Fitting a minibinder to a bacterial DUF2493 protein

The site on this bacterial DUF2493 domain-containing protein posed a problem of mixed chemistry. Built largely from loops, it interleaved aromatic rings and methionines with amides and charged groups, so a partner had to cover greasy surface without stranding polar atoms. Our binder was a helical protein of 64 residues.

The target sequence: MILNFDSREYLKGNIKPYKVGIFGSRTLKDERIKMIILEKIKELNATMIITCQEPQGVSEVAQRVCKDYGYPLQLHFLNMQYLRGAFEQRSKEIISEADYFIIIHDGESKGTANEKKLVEKSGKPFHYEIVEPTKYDRSVGFNIQDDWDFKFDTPDWGMD

The starting binder: PDDLTPEEIDAILAEPPDVQIAVLLRLNREARADPGSPAGERAERRFMQLDDALVIQWARLFGY

Folding the sequences together gives this model.
């Protein structure tokens, strides 16, 4: 495994790989979310973060944390060929690969509730936290012109 | 220009899912055919724009 950030001083003492999966609501995107993620992945001595490629919400904040603080990042894209099942399939991919999960829920989103259920079913350890959205979070759509700096190859869907 | 315009994105969002998937597959194929080239990078950027928009639309549509 090639770690783009293995020269980071913080990671020097980390002997065992520990992959942390991150799920959460699309409504949650502020500094509180960043601080929860950053503090928890430091506590866990995470060596890699695994999350969804999404343009807003907890997953987008996790991507920015990895970029800003030098954590290796693995992104899972939605494979739209699964149609309605695509979201659950993406969640199952992440659950199979990660050792621990951080789940930050607005208390209402059905997708994050389903991801929590899937993580529970897996038997793997997790941190679950409910955070109420701010007035801004609840009223805002997504920002289509968000940062593209985290460039990864497009997904391999095994198709032609 | 390299990027899809908002109007082009909206046009694809108005299409049925099978058309949306076909556009994503074409862009993915173009991006992988010549990675690192100007054409491959343009296709990758367009794929990412459309994928982001479609993820949000599909989440709303399917209640996820």
């Amino acid at each position: 495994m090639i770690l783009n950030f293995d020269s980071r001083e913080y990671l020097k003492g980390n002997i065992k790989p520990y992959k942390v999966g991150i799920f959460g609501s699309r409504t949650l995107k502020d500094e509180r979310i960043k601080m929860i993620i950053l503090e928890k992945i430091k506590e866990l001595n995470a060596t890699m973060i695994i999350t969804c490629q999404e343009p807003q919400g907890v997953s987008e904040v996790a991507q920015r944390v990895c970029k800003d603080y030098g954590y290796p990042l693995q992104l899972h894209f939605l494979n739209m060929q699964y149609l309605r099942g695509a979201f659950e399939q993406r969640s199952k991919e992440i659950i199979s690969e990660a050792d621990y999960f951080i789940i930050i829920h607005d208390g209402e989103s059905k997708g994050t509730a389903n991801e929590k259920k899937l993580v529970e079913k897996s038997g793997k350890p997790f941190h679950y936290e409910i955070v109420e959205p701010t007035k801004y979070d609840r009223s805002v759509g997504f920002n289509i012109q968000d940062d593209w700096d985290f460039k990864f190859d497009t997904p391999d869907w095994g198709m032609d | 220009p390299d990027d899809l315009t908002p109007e082009e994105i909206d046009a694809i969002l108005a299409e049925p899912p099978d058309v949306q998937i076909a556009v994503l597959l074409r862009l993915n194929r173009e991006a992988r055919a010549d990675p690192g080239s100007p054409a491959g990078e343009r296709a990758e950027r367009r794929f990412m724009q459309l994928d982001d928009a479609l993820v949000i639309q599909w989440a709303r549509l399917f209640g996820y």

Every structure and effect here came from a structural model and stands as a plausible prediction that no experiment has checked. Each mutant was built on, and compared with, the best design so far, called the template. Changed residues belong to the binder, and their contact partners to the target.

1. We began with A59G, in the binder's third helix, where alanine rested against Phe87. Predicted affinity fell sharply, and the model could not place the binder reliably. Glycine probably both removed a snug methyl contact and loosened the helix.

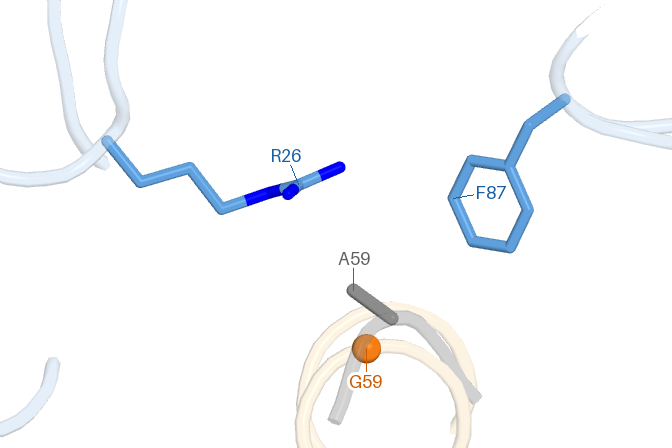
A59G laid onto the template's pose near Arg26 and Phe87, with the old side chain gray, the new one orange and target residues blue. Only one of the repeated predictions is pictured each time, with dashes for its possible hydrogen bonds; the text follows the consensus of the predictions, so the two can differ.

2. M48F, in the same helix, replaced a methionine that touched Gln53, Phe77 and Trp148. The modelled interaction got stronger, and this became the template. The ring lay against Phe77 and Thr154, perhaps filling that space more firmly than a flexible chain had.

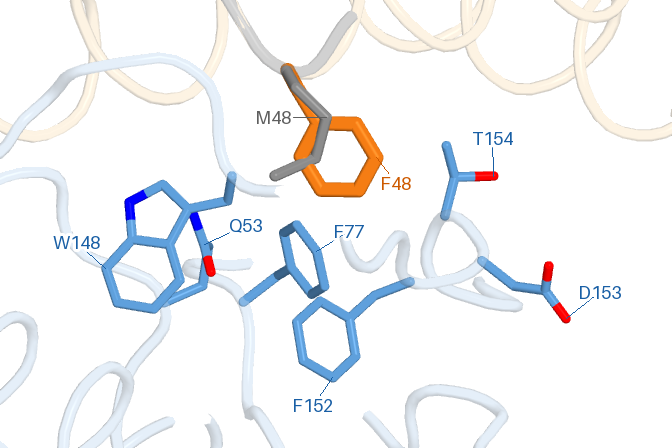
M48F among target residues including Gln53, Phe77, Trp148 and Thr154.

3. In the second helix, I21W changed an isoleucine lying against Met80 and Gln81. Predicted affinity was lower. Tryptophan kept those partners, added Met1 and Asn79, and hydrogen-bonded to Gln81, but the binder shifted. Its Leu25 left Gln81 and Trp157, and its Asn28 lost the bond to Thr154, which likely outweighed the gains.

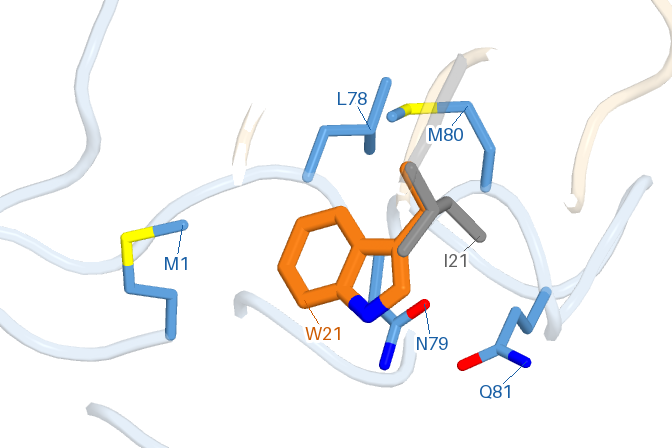
I21W near Met1, Asn79, Met80 and Gln81, with the old binder laid onto the new pose.

4. V55F altered a third-helix valine nestled against Glu54 and Leu78. It was predicted to be very harmful, leaving no trustworthy binding arrangement. The space probably could not accommodate a ring.

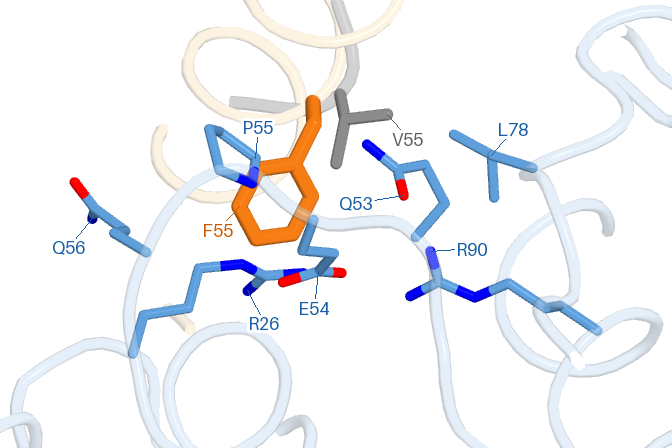
V55F laid onto the template's pose near Glu54 and Leu78.

5. I21L/L25A/F47Y spanned both contact helices. Ile21 had touched Met80 and Gln81; Leu25 had met Gln81, Trp157 and Met159; and Phe47 had sat among Phe77, Thr154, Pro155 and Trp157. The modelled interaction got much weaker, with the binder's placement uncertain. Lost leucine bulk or a buried hydroxyl could have contributed, but no change was tested alone.

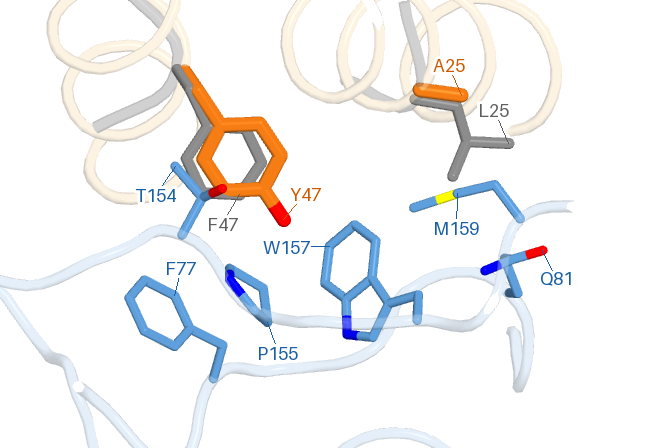
L25A and F47Y laid onto the template's pose near Phe77, Gln81, Trp157 and Met159.

6. E44H replaced a third-helix glutamate that formed a salt bridge with Lys151 but also sat near the like charge of Asp153. Predicted affinity rose, and we carried the change forward. Histidine leaned against Lys151 and Thr154 and hydrogen-bonded to the Phe152 backbone, while the binder's Leu24 regained contact with Trp157. The new bond and relief from repulsion apparently outweighed the salt bridge.

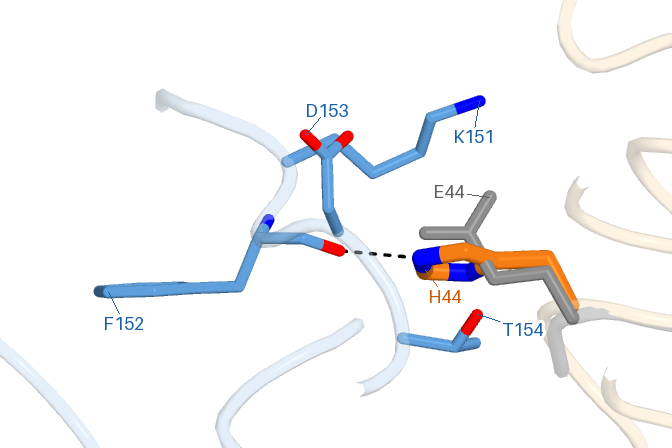
E44H beside Lys151, Phe152, Asp153 and Thr154.

7. Next came N28L/A59Q/F62E. Asn28, in the second helix, had hydrogen-bonded to Thr154 and the Pro155 backbone. In the third, Ala59 had touched Arg26 and Phe87, and Phe62 had covered Leu83 and Arg84. Predicted affinity was far lower, and no dependable complex emerged. Removing a hydrogen-bonding amide while making nonpolar contacts polar plausibly mismatched both patches, though the individual effects were unresolved.

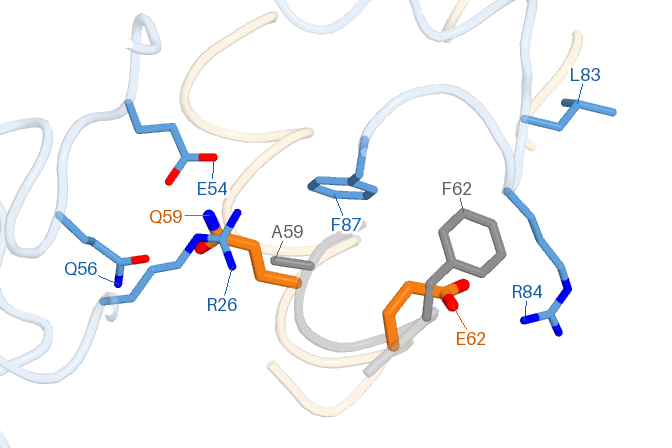
A59Q and F62E laid onto the template's pose near Arg26, Leu83, Arg84 and Phe87.

8. N28W changed only the asparagine bonded to Thr154 and Pro155. Predicted affinity dropped steeply. Tryptophan merely grazed Trp157, and the binder's Arg32 lost its hold on Thr154 and Asp156. A bulky ring seemed unable to replace the amide's close grip on this loop.

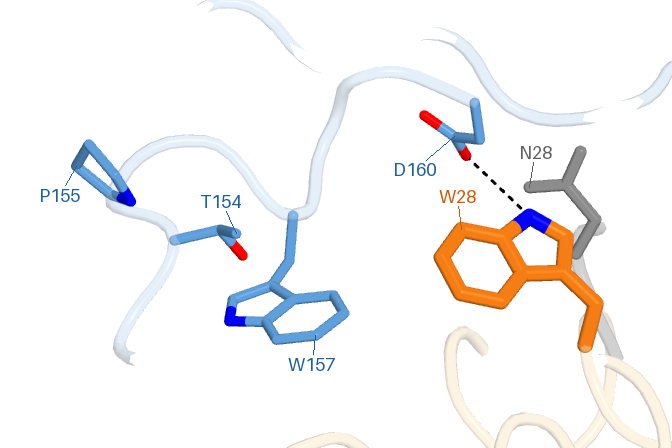
N28W near Thr154, Pro155 and Trp157.

9. F48V shortened the phenylalanine, which now touched Phe77, Ile144, Gln145 and Thr154. The modelled interaction became far weaker. Valine only brushed Gln53, and the binder's Asn28, His44 and Arg45 also lost contacts. It was probably too short to reach Phe77 and support the surrounding interface.

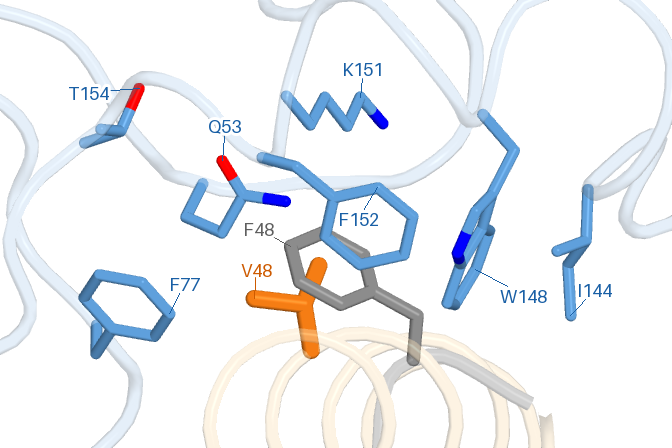
F48V near Gln53, Phe77, Ile144 and Thr154.

10. In A31V/R45D/Q49N, second-helix Ala31 had hardly reached Thr154, and third-helix Gln49 had only skimmed Gln145. Arg45 had made a backbone hydrogen bond to Gln145 and a salt bridge with Asp146. The combination was predicted to be harmful. Valine now met Thr154, aspartate paired with Lys151, and asparagine grazed Asn143, but the binder's Arg32 lost its salt bridge with Asp156 and its Phe48 left Thr154. The exchange was apparently unfavorable, though no single change could be blamed.

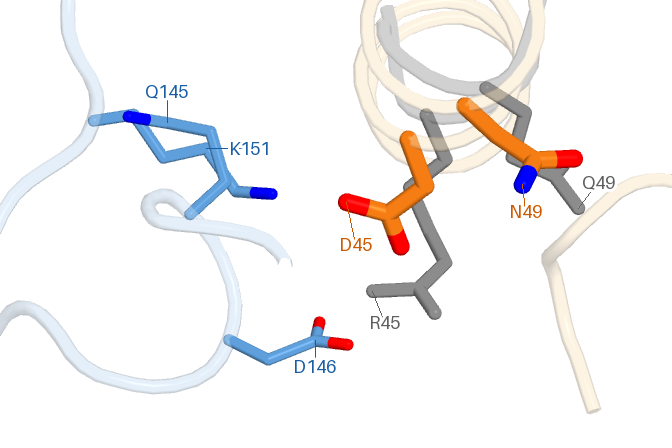
R45D and Q49N near Gln145, Asp146 and Lys151.

11. D52Y/W58F/F62Q ran along the third helix. Asp52 had hydrogen-bonded to Gln53 and touched Pro55; Trp58 had covered Met80, Leu83 and Phe87; and Phe62 had met Leu83 and Arg84. Predicted affinity fell a long way, and the model settled on no convincing arrangement. Reduced aromatic cover, crowding near Gln53, or both could have been responsible.

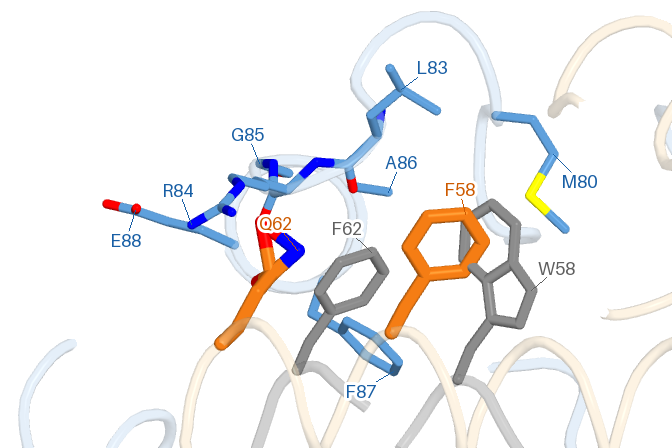
W58F and F62Q near Met80, Leu83, Arg84 and Phe87.

12. N28K put lysine in place of the amide that held Thr154 and Pro155. This was predicted to be strongly harmful. Lysine touched Trp157, bonded to the Met159 backbone and paired with Asp160, but the binder moved, and its Leu24 and Leu25 both left Trp157. As with tryptophan, new contacts apparently could not substitute for asparagine's short hydrogen-bonding reach.

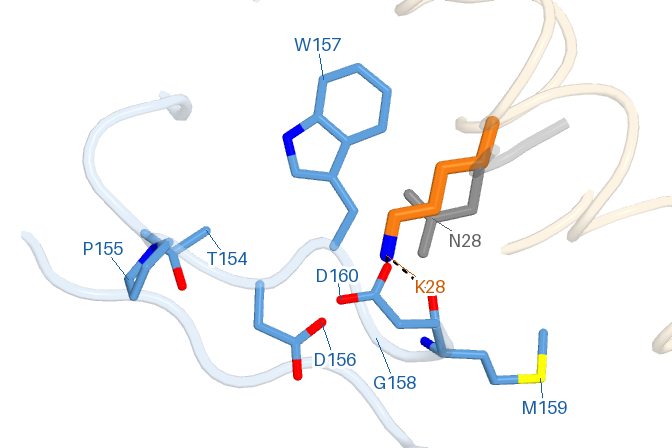
N28K near Thr154, Pro155, Trp157, Met159 and Asp160.

13. D51N/D52N/Y64R changed two third-helix aspartates and the terminal residue. Asp51 had only skirted Gln53, Phe77, Leu78 and Met80, while Asp52 had bonded to Gln53 and touched Pro55. Tyr64 had lain against Phe87 and Gly111, hydrogen-bonding to Asn114 and, through its backbone, to Arg26. Predicted affinity was higher, giving a new template. Both asparagines bonded to Gln53, and arginine kept tyrosine's contacts except Asn114. Shedding negative charge near the target's Glu54 may have helped, but the credit belonged to the set.

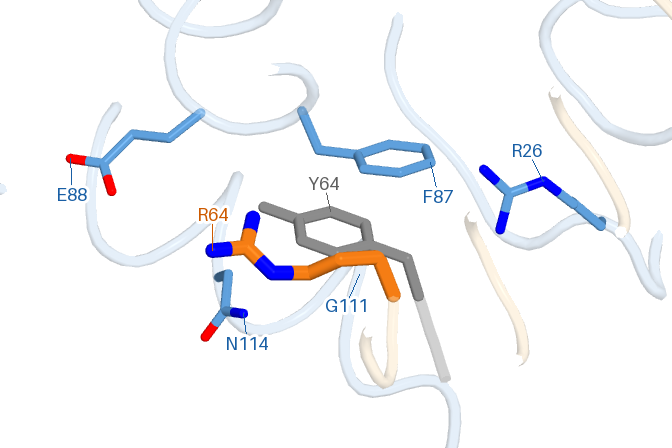
Y64R near Arg26, Phe87, Gly111 and Asn114.

14. With L25D/N52L/F62R, we altered Leu25 against Gln81, Trp157 and Met159, Asn52 against Gln53 and Pro55, and Phe62 against Arg84. The modelled interaction weakened greatly, and the binder's position became unreliable. Possible causes included charge on a greasy patch, a lost hydrogen bond and repulsion from Arg84.

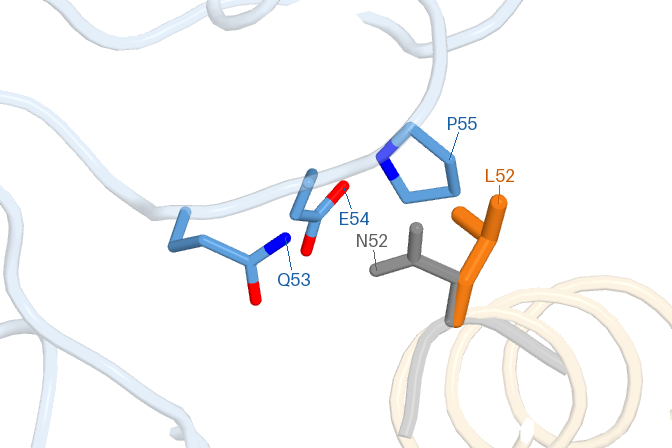
N52L laid onto the template's pose beside Gln53, Glu54 and Pro55.

15. F48M restored methionine where the ring touched Gln53, Phe77, Gln145 and Thr154. Predicted affinity was essentially unchanged, so the template stayed. Methionine still reached Gln53 and Phe77, suggesting that sufficient length mattered more than aromaticity. The contacts did not explain why phenylalanine's earlier advantage had faded.

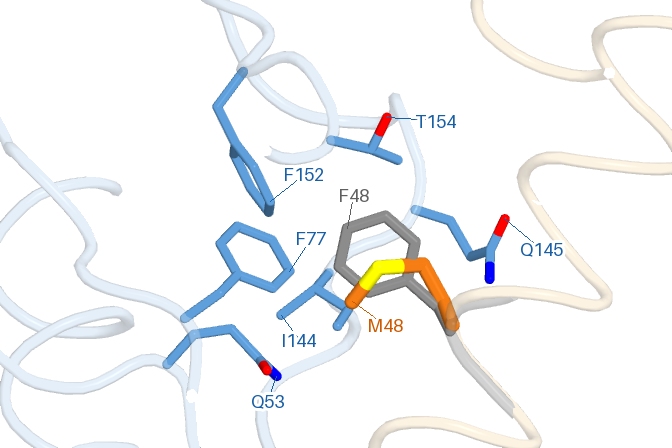
F48M near Gln53, Phe77, Gln145 and Thr154.

16. N52Q lengthened the amide that bonded to Gln53 and touched Pro55. Predicted affinity fell. Glutamine kept both partners and the binder's Asn51 gained a bond to the Leu78 backbone, but its Ile56 lost contact with Gln56. The extra methylene may have disturbed a close fit.

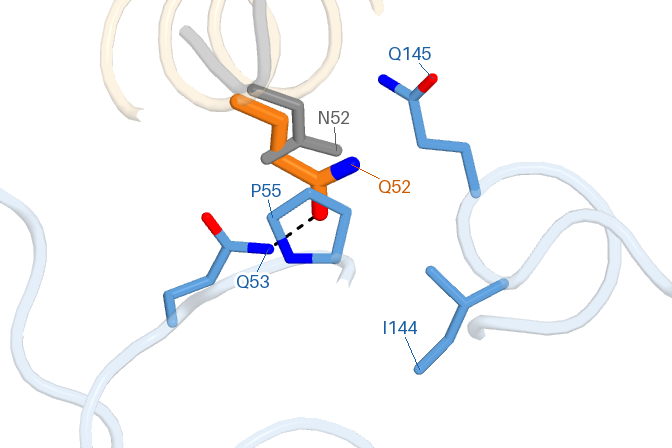
N52Q beside Gln53 and Pro55.

The best design was therefore the mutant from step 13, carrying E44H/M48F/D51N/D52N/Y64R. Its predicted affinity was far higher than the starting binder's, and its interface was modelled with confidence.

Its sequence: PDDLTPEEIDAILAEPPDVQIAVLLRLNREARADPGSPAGERAHRRFFQLNNALVIQWARLFGR

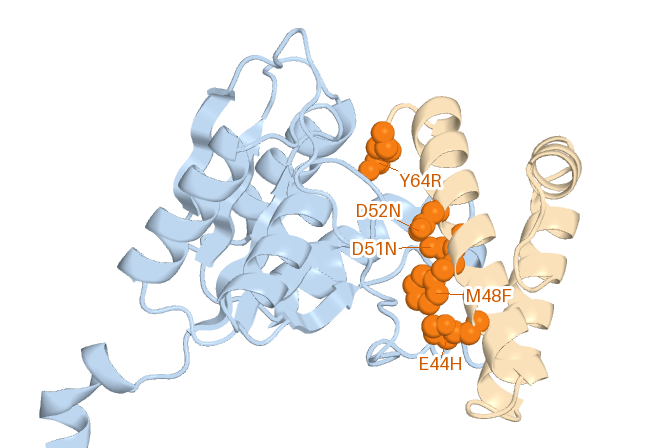
The final complex, with the target pale blue, the binder pale orange and side chains that differ from the start as orange spheres.

So what did this target want? The predictions favored a nonpolar core: the binder's Ile21, Leu24, Leu54 and Trp58 around the target's Met80, Leu25 and Phe47 against Trp157, and Phe62 beside Arg84, although most of these were never changed alone. Binder position 48 needed phenylalanine or methionine to reach Phe77, while positions 55 and 59 suited compact valine and alanine.

Around that core, the predictions favored short, neutral hydrogen-bonding groups: the binder's Asn28 and His44 on the target loop from Phe152 to Pro155, and its Asn51 and Asn52 at Gln53, an amide pair tested together with Arg64. They argued against large rings at binder positions 21, 28 and 55, lysine at 28, glutamate at 44, valine at 48, glutamine at 52 and glycine at 59. New contacts were a poor bargain when the binder had to shift and give up existing ones to make them.